Biochemist: The target is an S26 family signal peptidase from the Terrabacteria group: MTDRIENVLASEGLFVNTTAGVSMWPMLRDRRDVIVIRPLRDGERLKIGDVPLYRDGDRYVLHRVVGVHDGWYAIRGDNCLPTERVPNDRILGVLCEFHRGARRVNVESRGYRMYWRFWLAVWPVRKLWKLVHGGLLGLRP

The starting nanobody, numbered sequentially along its chain, is: QVQLQESGGGLVQAGGSLRLSCAASGSIFSTNPVGWYRQAPGKQREFVAISPPESTYYAGSVKGRFTISRDNAKNTVYLQMNSLEPEDTAVYYCNVLREDEIYWGQGTQVTVSA

The two are predicted to dock like this:
Amino acid sequence: MTDRIENVLASEGLFVNTTAGVSMWPMLRDRRDVIVIRPLRDGERLKIGDVPLYRDGDRYVLHRVVGVHDGWYAIRGDNCLPTERVPNDRILGVLCEFHRGARRVNVESRGYRMYWRFWLAVWPVRKLWKLVHGGLLGLRP
Amino acid sequence: QVQLQESGGGLVQAGGSLRLSCAASGSIFSTNPVGWYRQAPGKQREFVAISPPESTYYAGSVKGRFTISRDNAKNTVYLQMNSLEPEDTAVYYCNVLREDEIYWGQGTQVTVSA
Repeated sequence: MTDRIENVLASEGLFVNTTAGVSMWPMLRDRRDVIVIRPLRDGERLKIGDVPLYRDGDRYVLHRVVGVHDGWYAIRGDNCLPTERVPNDRILGVLCEFHRGARRVNVESRGYRMYWRFWLAVWPVRKLWKLVHGGLLGLRP
Repeated sequence: QVQLQESGGGLVQAGGSLRLSCAASGSIFSTNPVGWYRQAPGKQREFVAISPPESTYYAGSVKGRFTISRDNAKNTVYLQMNSLEPEDTAVYYCNVLREDEIYWGQGTQVTVSA
């Protein structure tokens, strides 16, 4: 029996798993850290700093809101260069908690809010660093 | 295709213990997280525990009483359930997320009598 993530969210009210890849590094490590996703409530709007789970074609992506617009969000992985335009109807749920190793982090905590605000604030420096060192990792702008 | 088979359920008195097993075809558990869920009669299926390959995470209602463990050589994941309460009565399912699809087993019944 197989199922899609949105069906689990609808029937059970939570989705708990890990992520693959490094797109949300340093917050989340590849296949190590646990995420807890809840469904959006009716009429709920995401804010800058929220981390939605959304569908991109046949893939699921967990990245951070960096801009809020009418009908869509600007979303970027914490360790990524591109910013994506994501329509509201592709949002399946939002991160409410994660576990980095043994440390449990609620997304409403002050320490977590300070982390992502800092991380977004230094984006211009991080962008420049990735562009300068992209060749070392085989990445091209 | 992933095939999962739960076993180890049964009837137990309150305060007792059971050990559930989830066996998979192939070597899927070494690289994929394995979850345990349960569904009581008339209720929605709820999260119990998940084990990424090198860690564990539990729902608050079972933390300290349930322990998940793995035997990757046998492609089997276990759920040790201690200090069982009547509220733990449910069908228990294991699952695995692979390539953005969730695969469920058939479930095993656990009944805890007062």

Structural biologist: All the structures and changes in binding here are computed, not measured.

Biochemist: How does I50G+S55D, in CDR2, stack up against the starting design?

Structural biologist: Behind it in predicted binding. Originally, Ile50 rests against the target's Val16, Asn17 and Val34, while Ser55 hydrogen-bonds to the backbone of target Arg32. The variant has no reliable placement. Glycine removes a hydrophobic side chain and aspartate adds charge, so either could be responsible.

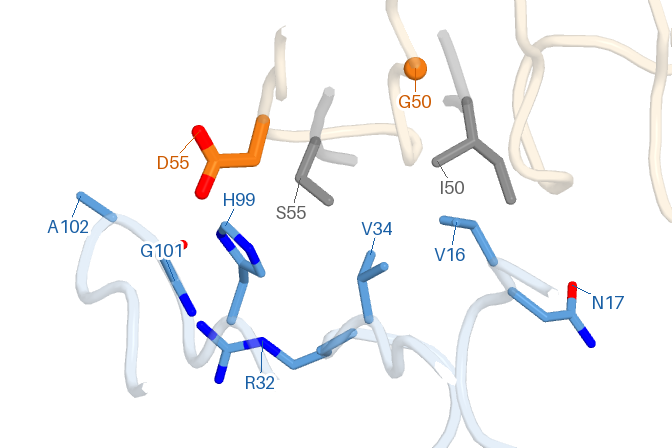
I50G+S55D near target Val16, Asn17, Arg32 and Val34, with old side chains gray, new ones orange and target residues blue. The close-ups each come from a single predicted structure, whose polar contacts are dashed; a bond that most other predictions lack is treated as absent in the text.

Biochemist: What impact does L97Y, in CDR3, have on binding strength?

Structural biologist: It is predicted to be about unchanged. Leu97 lies against the target's Asn17. The larger aromatic seems tolerated, though the modelled complex is too uncertain to say what it touches.

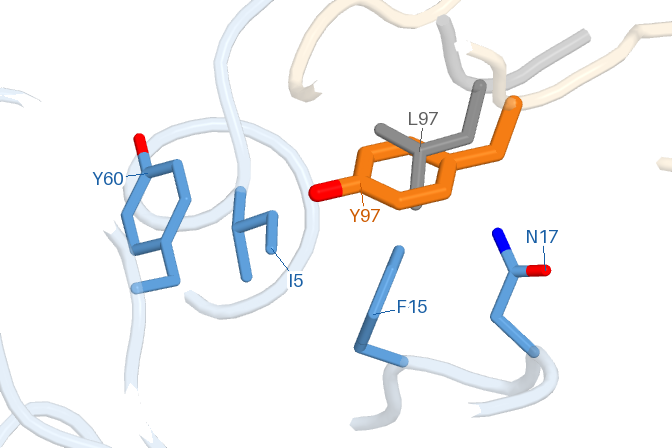
L97Y near target Ile5, Phe15, Asn17 and Tyr60.

Biochemist: If the working design acquires T31W+S55W, which way does binding move?

Structural biologist: Downward, most likely. Thr31 in CDR1 only grazes the target's Arg31, and Ser55 has its backbone hydrogen bond. Bulky tryptophans may be hard to fit beside that target loop, but no dependable pose emerges to show it.

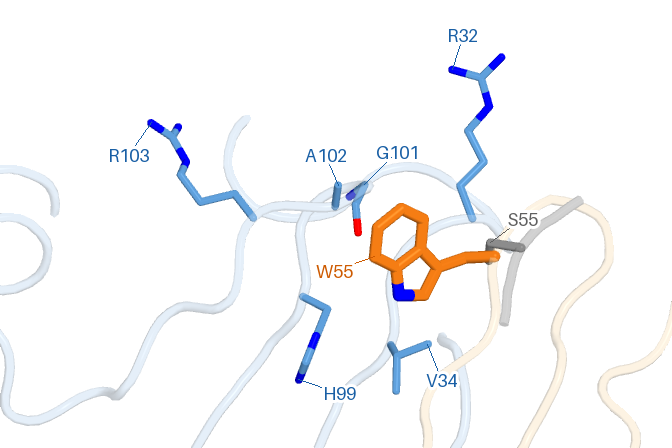
S55W near target Arg32, Val34 and His99, with the variant laid onto the earlier design's pose.

Biochemist: How does L97V compare?

Structural biologist: It falls behind in the prediction. Valine is shorter than leucine and may not reach the target's Asn17 as well. That is an inference, since the variant's position is unresolved.

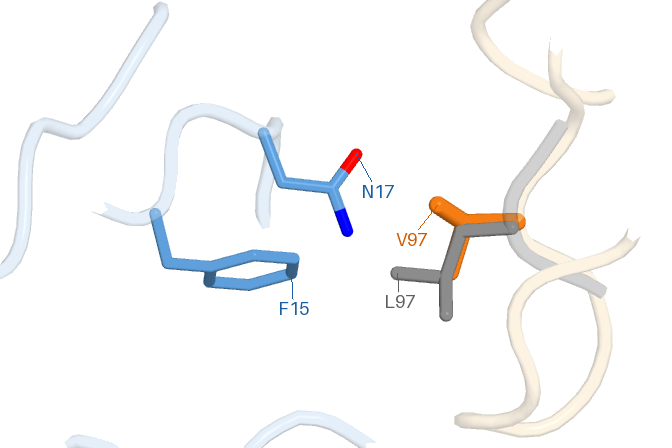
L97V near target Phe15 and Asn17.

Biochemist: What does T31N+Y57L do to binding?

Structural biologist: Predicted strength decreases. Tyr57 in CDR2 lies against the target's Val34 and His99 and hydrogen-bonds to its Glu97. Leucine has neither the ring nor the hydroxyl for that job. However, position 31 changes too, and the new contacts cannot be assigned.

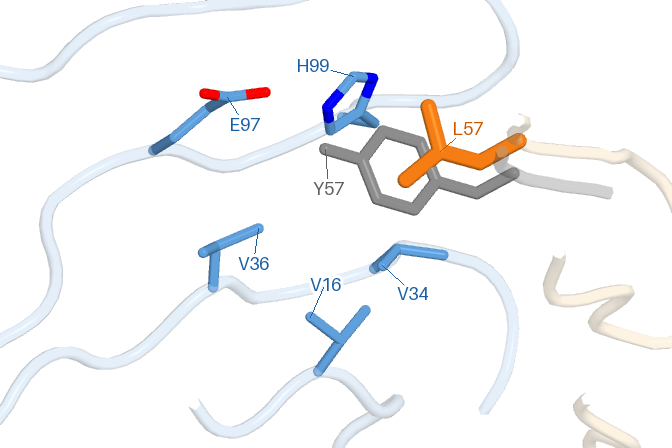
Y57L near target Val34, Glu97 and His99.

Biochemist: Suppose we take Y57W+D100Q. Which way does binding go?

Structural biologist: Probably nowhere. Trp57 gives up the hydrogen bond to target Glu97 but spreads across the target's Val16, Val34, Val36, His99 and Arg104. In CDR3, Gln100 leans on target Tyr60 as Asp100 does, and binder Glu54 gains a salt bridge to target Arg32. Gains and losses may cancel, so the starting design stays.

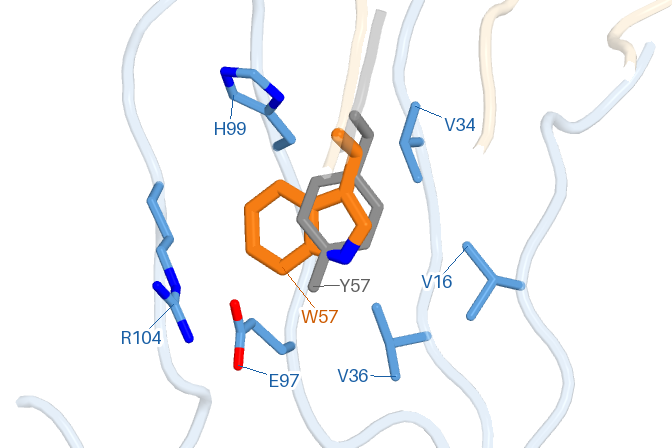
Y57W near target Val16, Val34, Val36, Glu97, His99 and Arg104.

Biochemist: Where does T31D+Y57L stand against the working design?

Structural biologist: Below it in predicted binding, and without a trustworthy pose. Aspartate might seem a good partner for the target's Arg31, yet this pair also suffers. Both Leu57 variants lose the tyrosine's ring and hydroxyl, making that the common suspect, although neither isolates it.

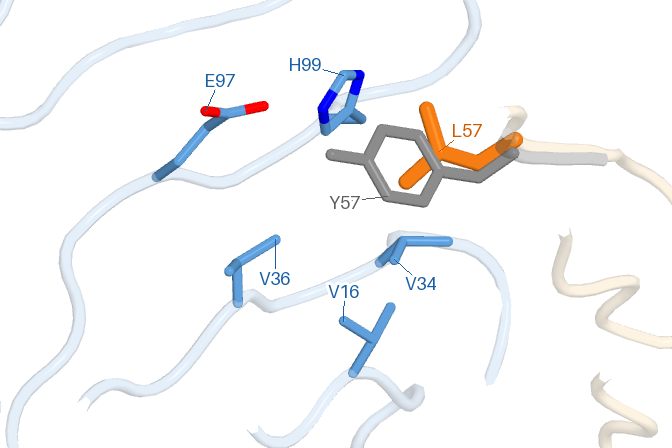
Y57L near target Val16, Val34, Val36, Glu97 and His99.

Biochemist: What is the effect of P52D+L97S?

Structural biologist: Binding is expected to weaken. Pro52 in CDR2 sits against the target's Thr18, and Leu97 against its Asn17. Both nonpolar side chains become polar, which could erode packing along that stretch, but the model cannot settle where this variant sits.

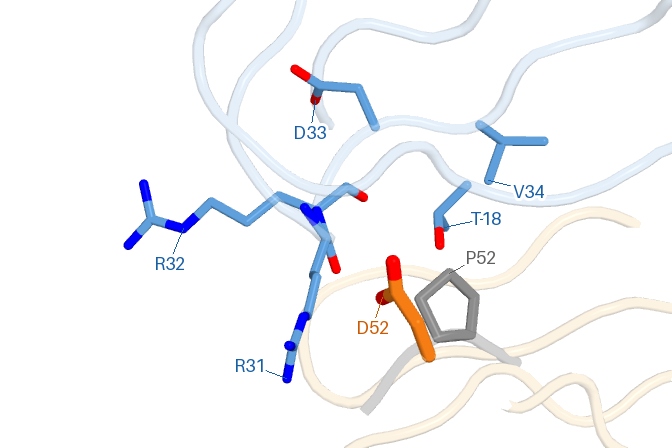
P52D near target Thr18, Arg31 and Arg32, with the variant laid onto the earlier design's pose.

Biochemist: And if the working design picks up P52R alone?

Structural biologist: Binding most likely drops, again with no clear placement. Proline offers a compact, rigid contact with target Thr18. Arginine is long and flexible, and it may bring positive charge close to the target's Arg31 and Arg32.

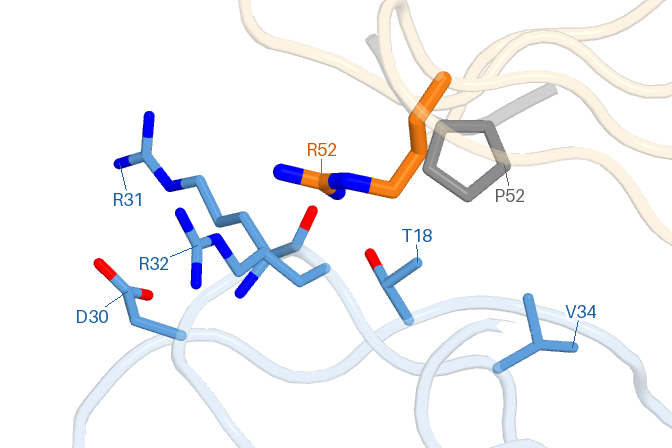
P52R near target Thr18, Arg31 and Arg32, with the variant laid onto the earlier design's pose.

Biochemist: How does L97V+D100I stack up?

Structural biologist: Roughly level in the prediction, so it is not kept. Since L97V alone falls behind, Ile100 may compensate, perhaps through hydrophobic contact with target Tyr60, which Asp100 touches. The pose is too doubtful to confirm that.

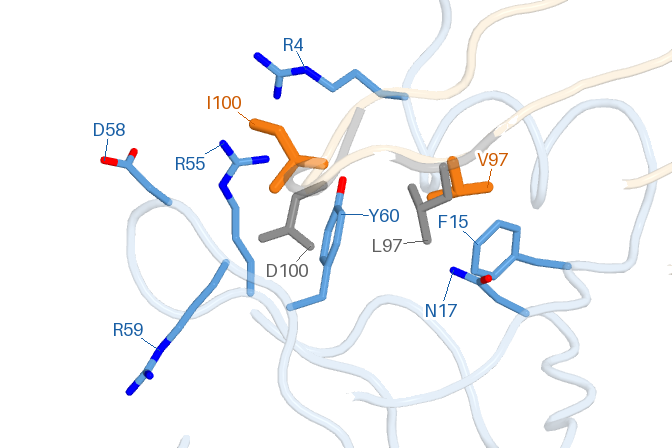
L97V+D100I near target Phe15, Asn17, Arg59 and Tyr60.

Biochemist: What impact does I50M have?

Structural biologist: Computed binding strength decreases. Methionine is still hydrophobic, but unbranched and more flexible. The patch formed by the target's Val16, Asn17 and Val34 may prefer isoleucine's shape, though there is no firm model of the methionine's contacts.

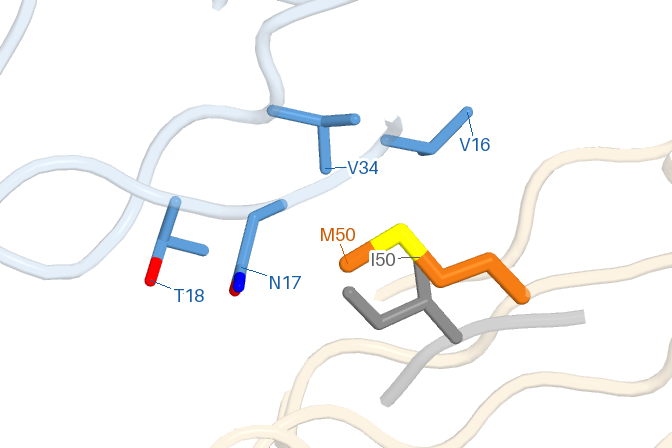
I50M near target Val16, Asn17, Thr18 and Val34.

Biochemist: With P33A in CDR1, which direction does binding move?

Structural biologist: Upward, most likely, and by a large margin. Both proline and alanine merely brush the target's Asn17 and Thr18, so contacts do not explain it. Removing proline frees the backbone and restores an amide hydrogen, which might let the loop settle better. Ala33 enters the working design.

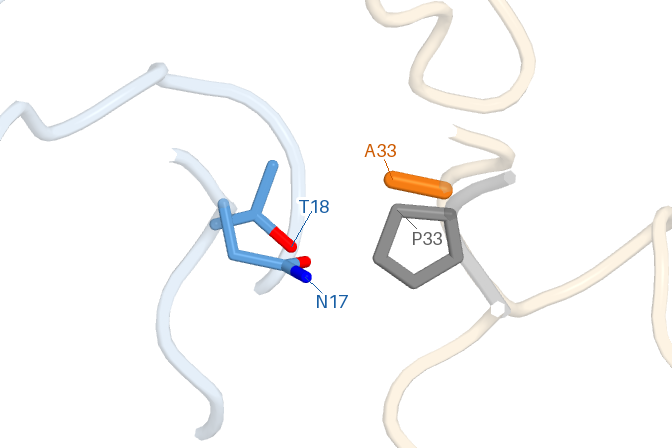
P33A near target Asn17 and Thr18.

Biochemist: How does I50F fare against this new working design?

Structural biologist: Far behind it in predicted binding. Phe50 keeps isoleucine's contacts with target Val16, Asn17 and Val34 and adds Thr18, while binder Tyr57 reaches target Val36. Those additions do not account for the loss. Perhaps the ring fits awkwardly: touching more is not necessarily fitting better.

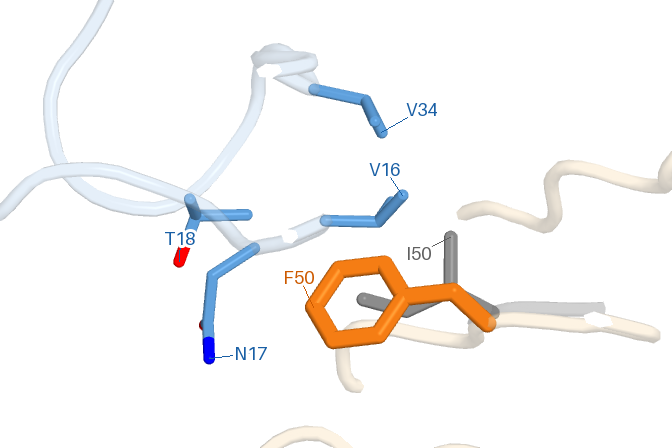
I50F near target Val16, Asn17, Thr18 and Val34.

Biochemist: What does Y58F+L97Y do to binding strength?

Structural biologist: It is predicted to increase, and both mutations carry forward. Leu97 by now touches the target's Ile5 and Asn17, and Tyr97 extends to its Phe15, a natural partner for an aromatic ring. Binder Asp100 also gains contact with target Arg59, Glu101 forms a salt bridge to target Arg4, and Trp104 hydrogen-bonds to target Asp3.

Position 58, in CDR2, has no consistent target contact before or after. That makes Tyr97 the tempting explanation, but it is neutral by itself in the starting design, so it may depend on Ala33 or Phe58.

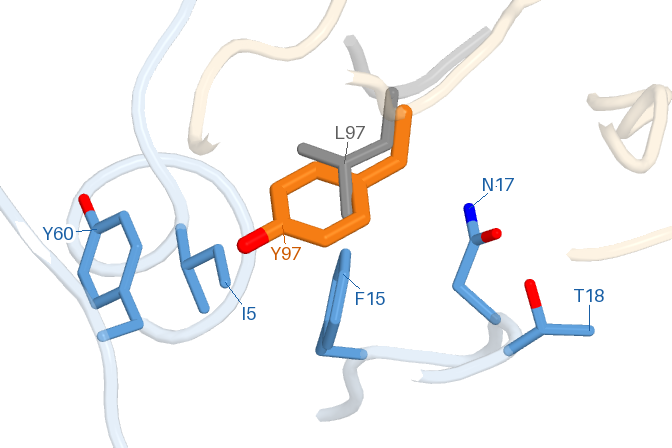
L97Y near target Ile5, Phe15 and Asn17.

Biochemist: If we add N32Y+E101Y, where does binding go?

Structural biologist: Up, most likely, and this becomes the working design. In CDR1, Asn32 has no lasting contact, whereas Tyr32 lies against the target's Arg31, as binder Thr31 now does too. In CDR3, Tyr101 trades the salt bridge for packing on target Arg4 and Thr2. Binder Tyr103 leaves Thr2, and Trp104 gains packing on target Met1. Aromatic rings pair well with arginine, which may help at both sites, but their contributions cannot be separated.

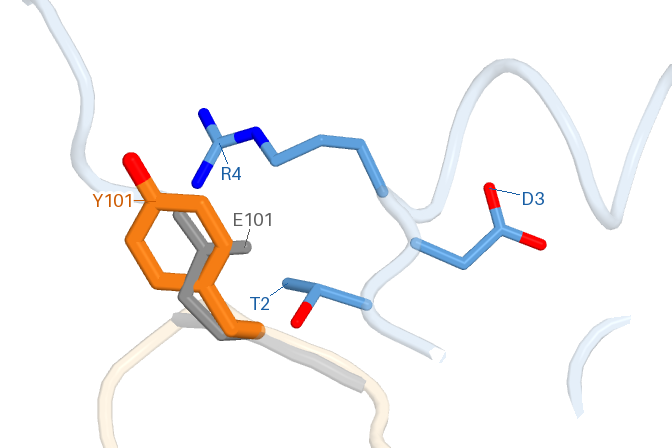
E101Y near target Thr2, Asp3 and Arg4.

Biochemist: How does Y97R+Y101L compare with that?

Structural biologist: It is predicted to trail by a long way. Arg97 keeps target Asn17 and hydrogen-bonds to the Thr18 backbone, but abandons the hydrophobic Ile5 and Phe15. Leu101 only skims target Asp3 and Arg4. Binder Tyr103 returns to target Thr2, but Tyr32 loses target Arg31, and Asp100 loses its backbone hydrogen bond to target Arg4 and its packing on Arg59. Removing both rings seems to loosen the wider interface.

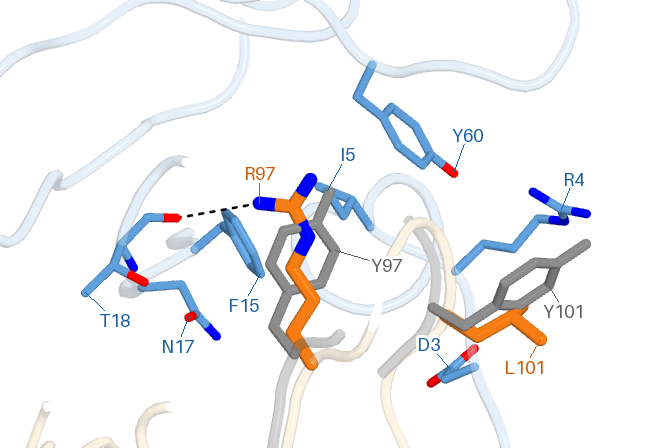
Y97R+Y101L near target Arg4, Ile5, Phe15, Asn17 and Thr18.

Biochemist: What is the impact of Y97H+D100Y?

Structural biologist: Predicted binding falls sharply. His97 retains the target's Ile5, Phe15 and Asn17 and adds a hydrogen bond to Asn17. Position 100 changes more. Aspartate makes a salt bridge with target Arg59, packs on Arg59 and Tyr60, and has hydrogen bonds involving the backbone at Arg4 and Tyr60. Tyrosine simply rests on target Asp58 and Arg59. Binder Gln44 and Ile102 also lose some packing, while Tyr103 regains target Thr2. The lost polar network is a plausible cause, though histidine may contribute.

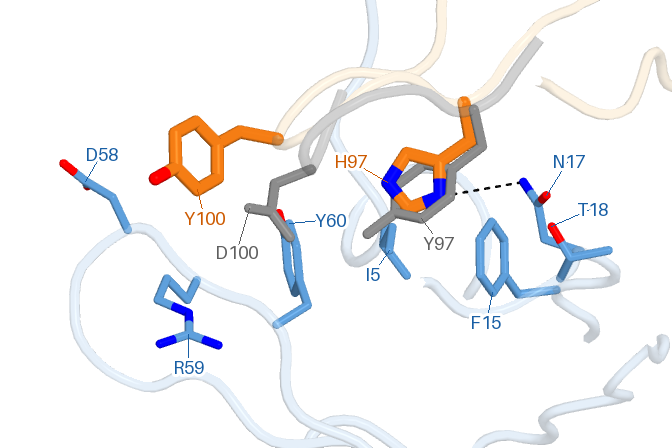
Y97H+D100Y near target Ile5, Phe15, Asn17, Asp58, Arg59 and Tyr60.

Biochemist: Which design comes out best overall?

Structural biologist: The one carrying N32Y+P33A+Y58F+L97Y+E101Y. It is predicted to bind far better than the start, with a confidently modelled interface: QVQLQESGGGLVQAGGSLRLSCAASGSIFSTYAVGWYRQAPGKQREFVAISPPESTYFAGSVKGRFTISRDNAKNTVYLQMNSLEPEDTAVYYCNVYREDYIYWGQGTQVTVSA

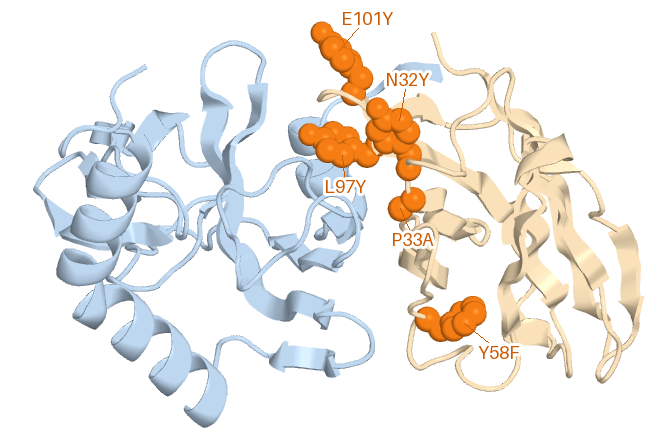
The final complex, with the target pale blue, the binder pale orange and side chains that differ from the start as orange spheres.

Biochemist: So what does this target want from a binder?

Structural biologist: The predictions favor a CDR3 laid along the target's N-terminus. Binder Ile102 and Trp104 pair backbone to backbone with target Asp3 and Met1, and Ile102 also covers Ile5, Val8 and Phe15. In the framework, Gln44 hydrogen-bonds to the backbone of target Ser11 and Glu12, Arg45 forms a salt bridge with Glu12, and Phe47 rests on Val16. These positions are never varied, so their importance is inferred from contacts.

Among the varied positions, the predictions favor alanine over proline at 33, isoleucine at 50 against target Val16, Asn17 and Val34, and proline at 52 by target Thr18. Position 57 appears to need an aromatic beside target His99. Tyrosine seems to suit 97, against target Ile5 and Phe15, as well as 32 and 101, against target arginines, although each arrives with another mutation. Aspartate suits 100 in the final interface, next to target Arg59, even though earlier variants tolerate glutamine or isoleucine there.

They argue against methionine or phenylalanine at 50, arginine at 52, and valine alone at 97. With less certainty, because the evidence comes from paired mutations, they also discourage replacing Ser55, putting leucine at 57, removing the tyrosines at 97 and 101, or trading Asp100's polar network for a bulky ring.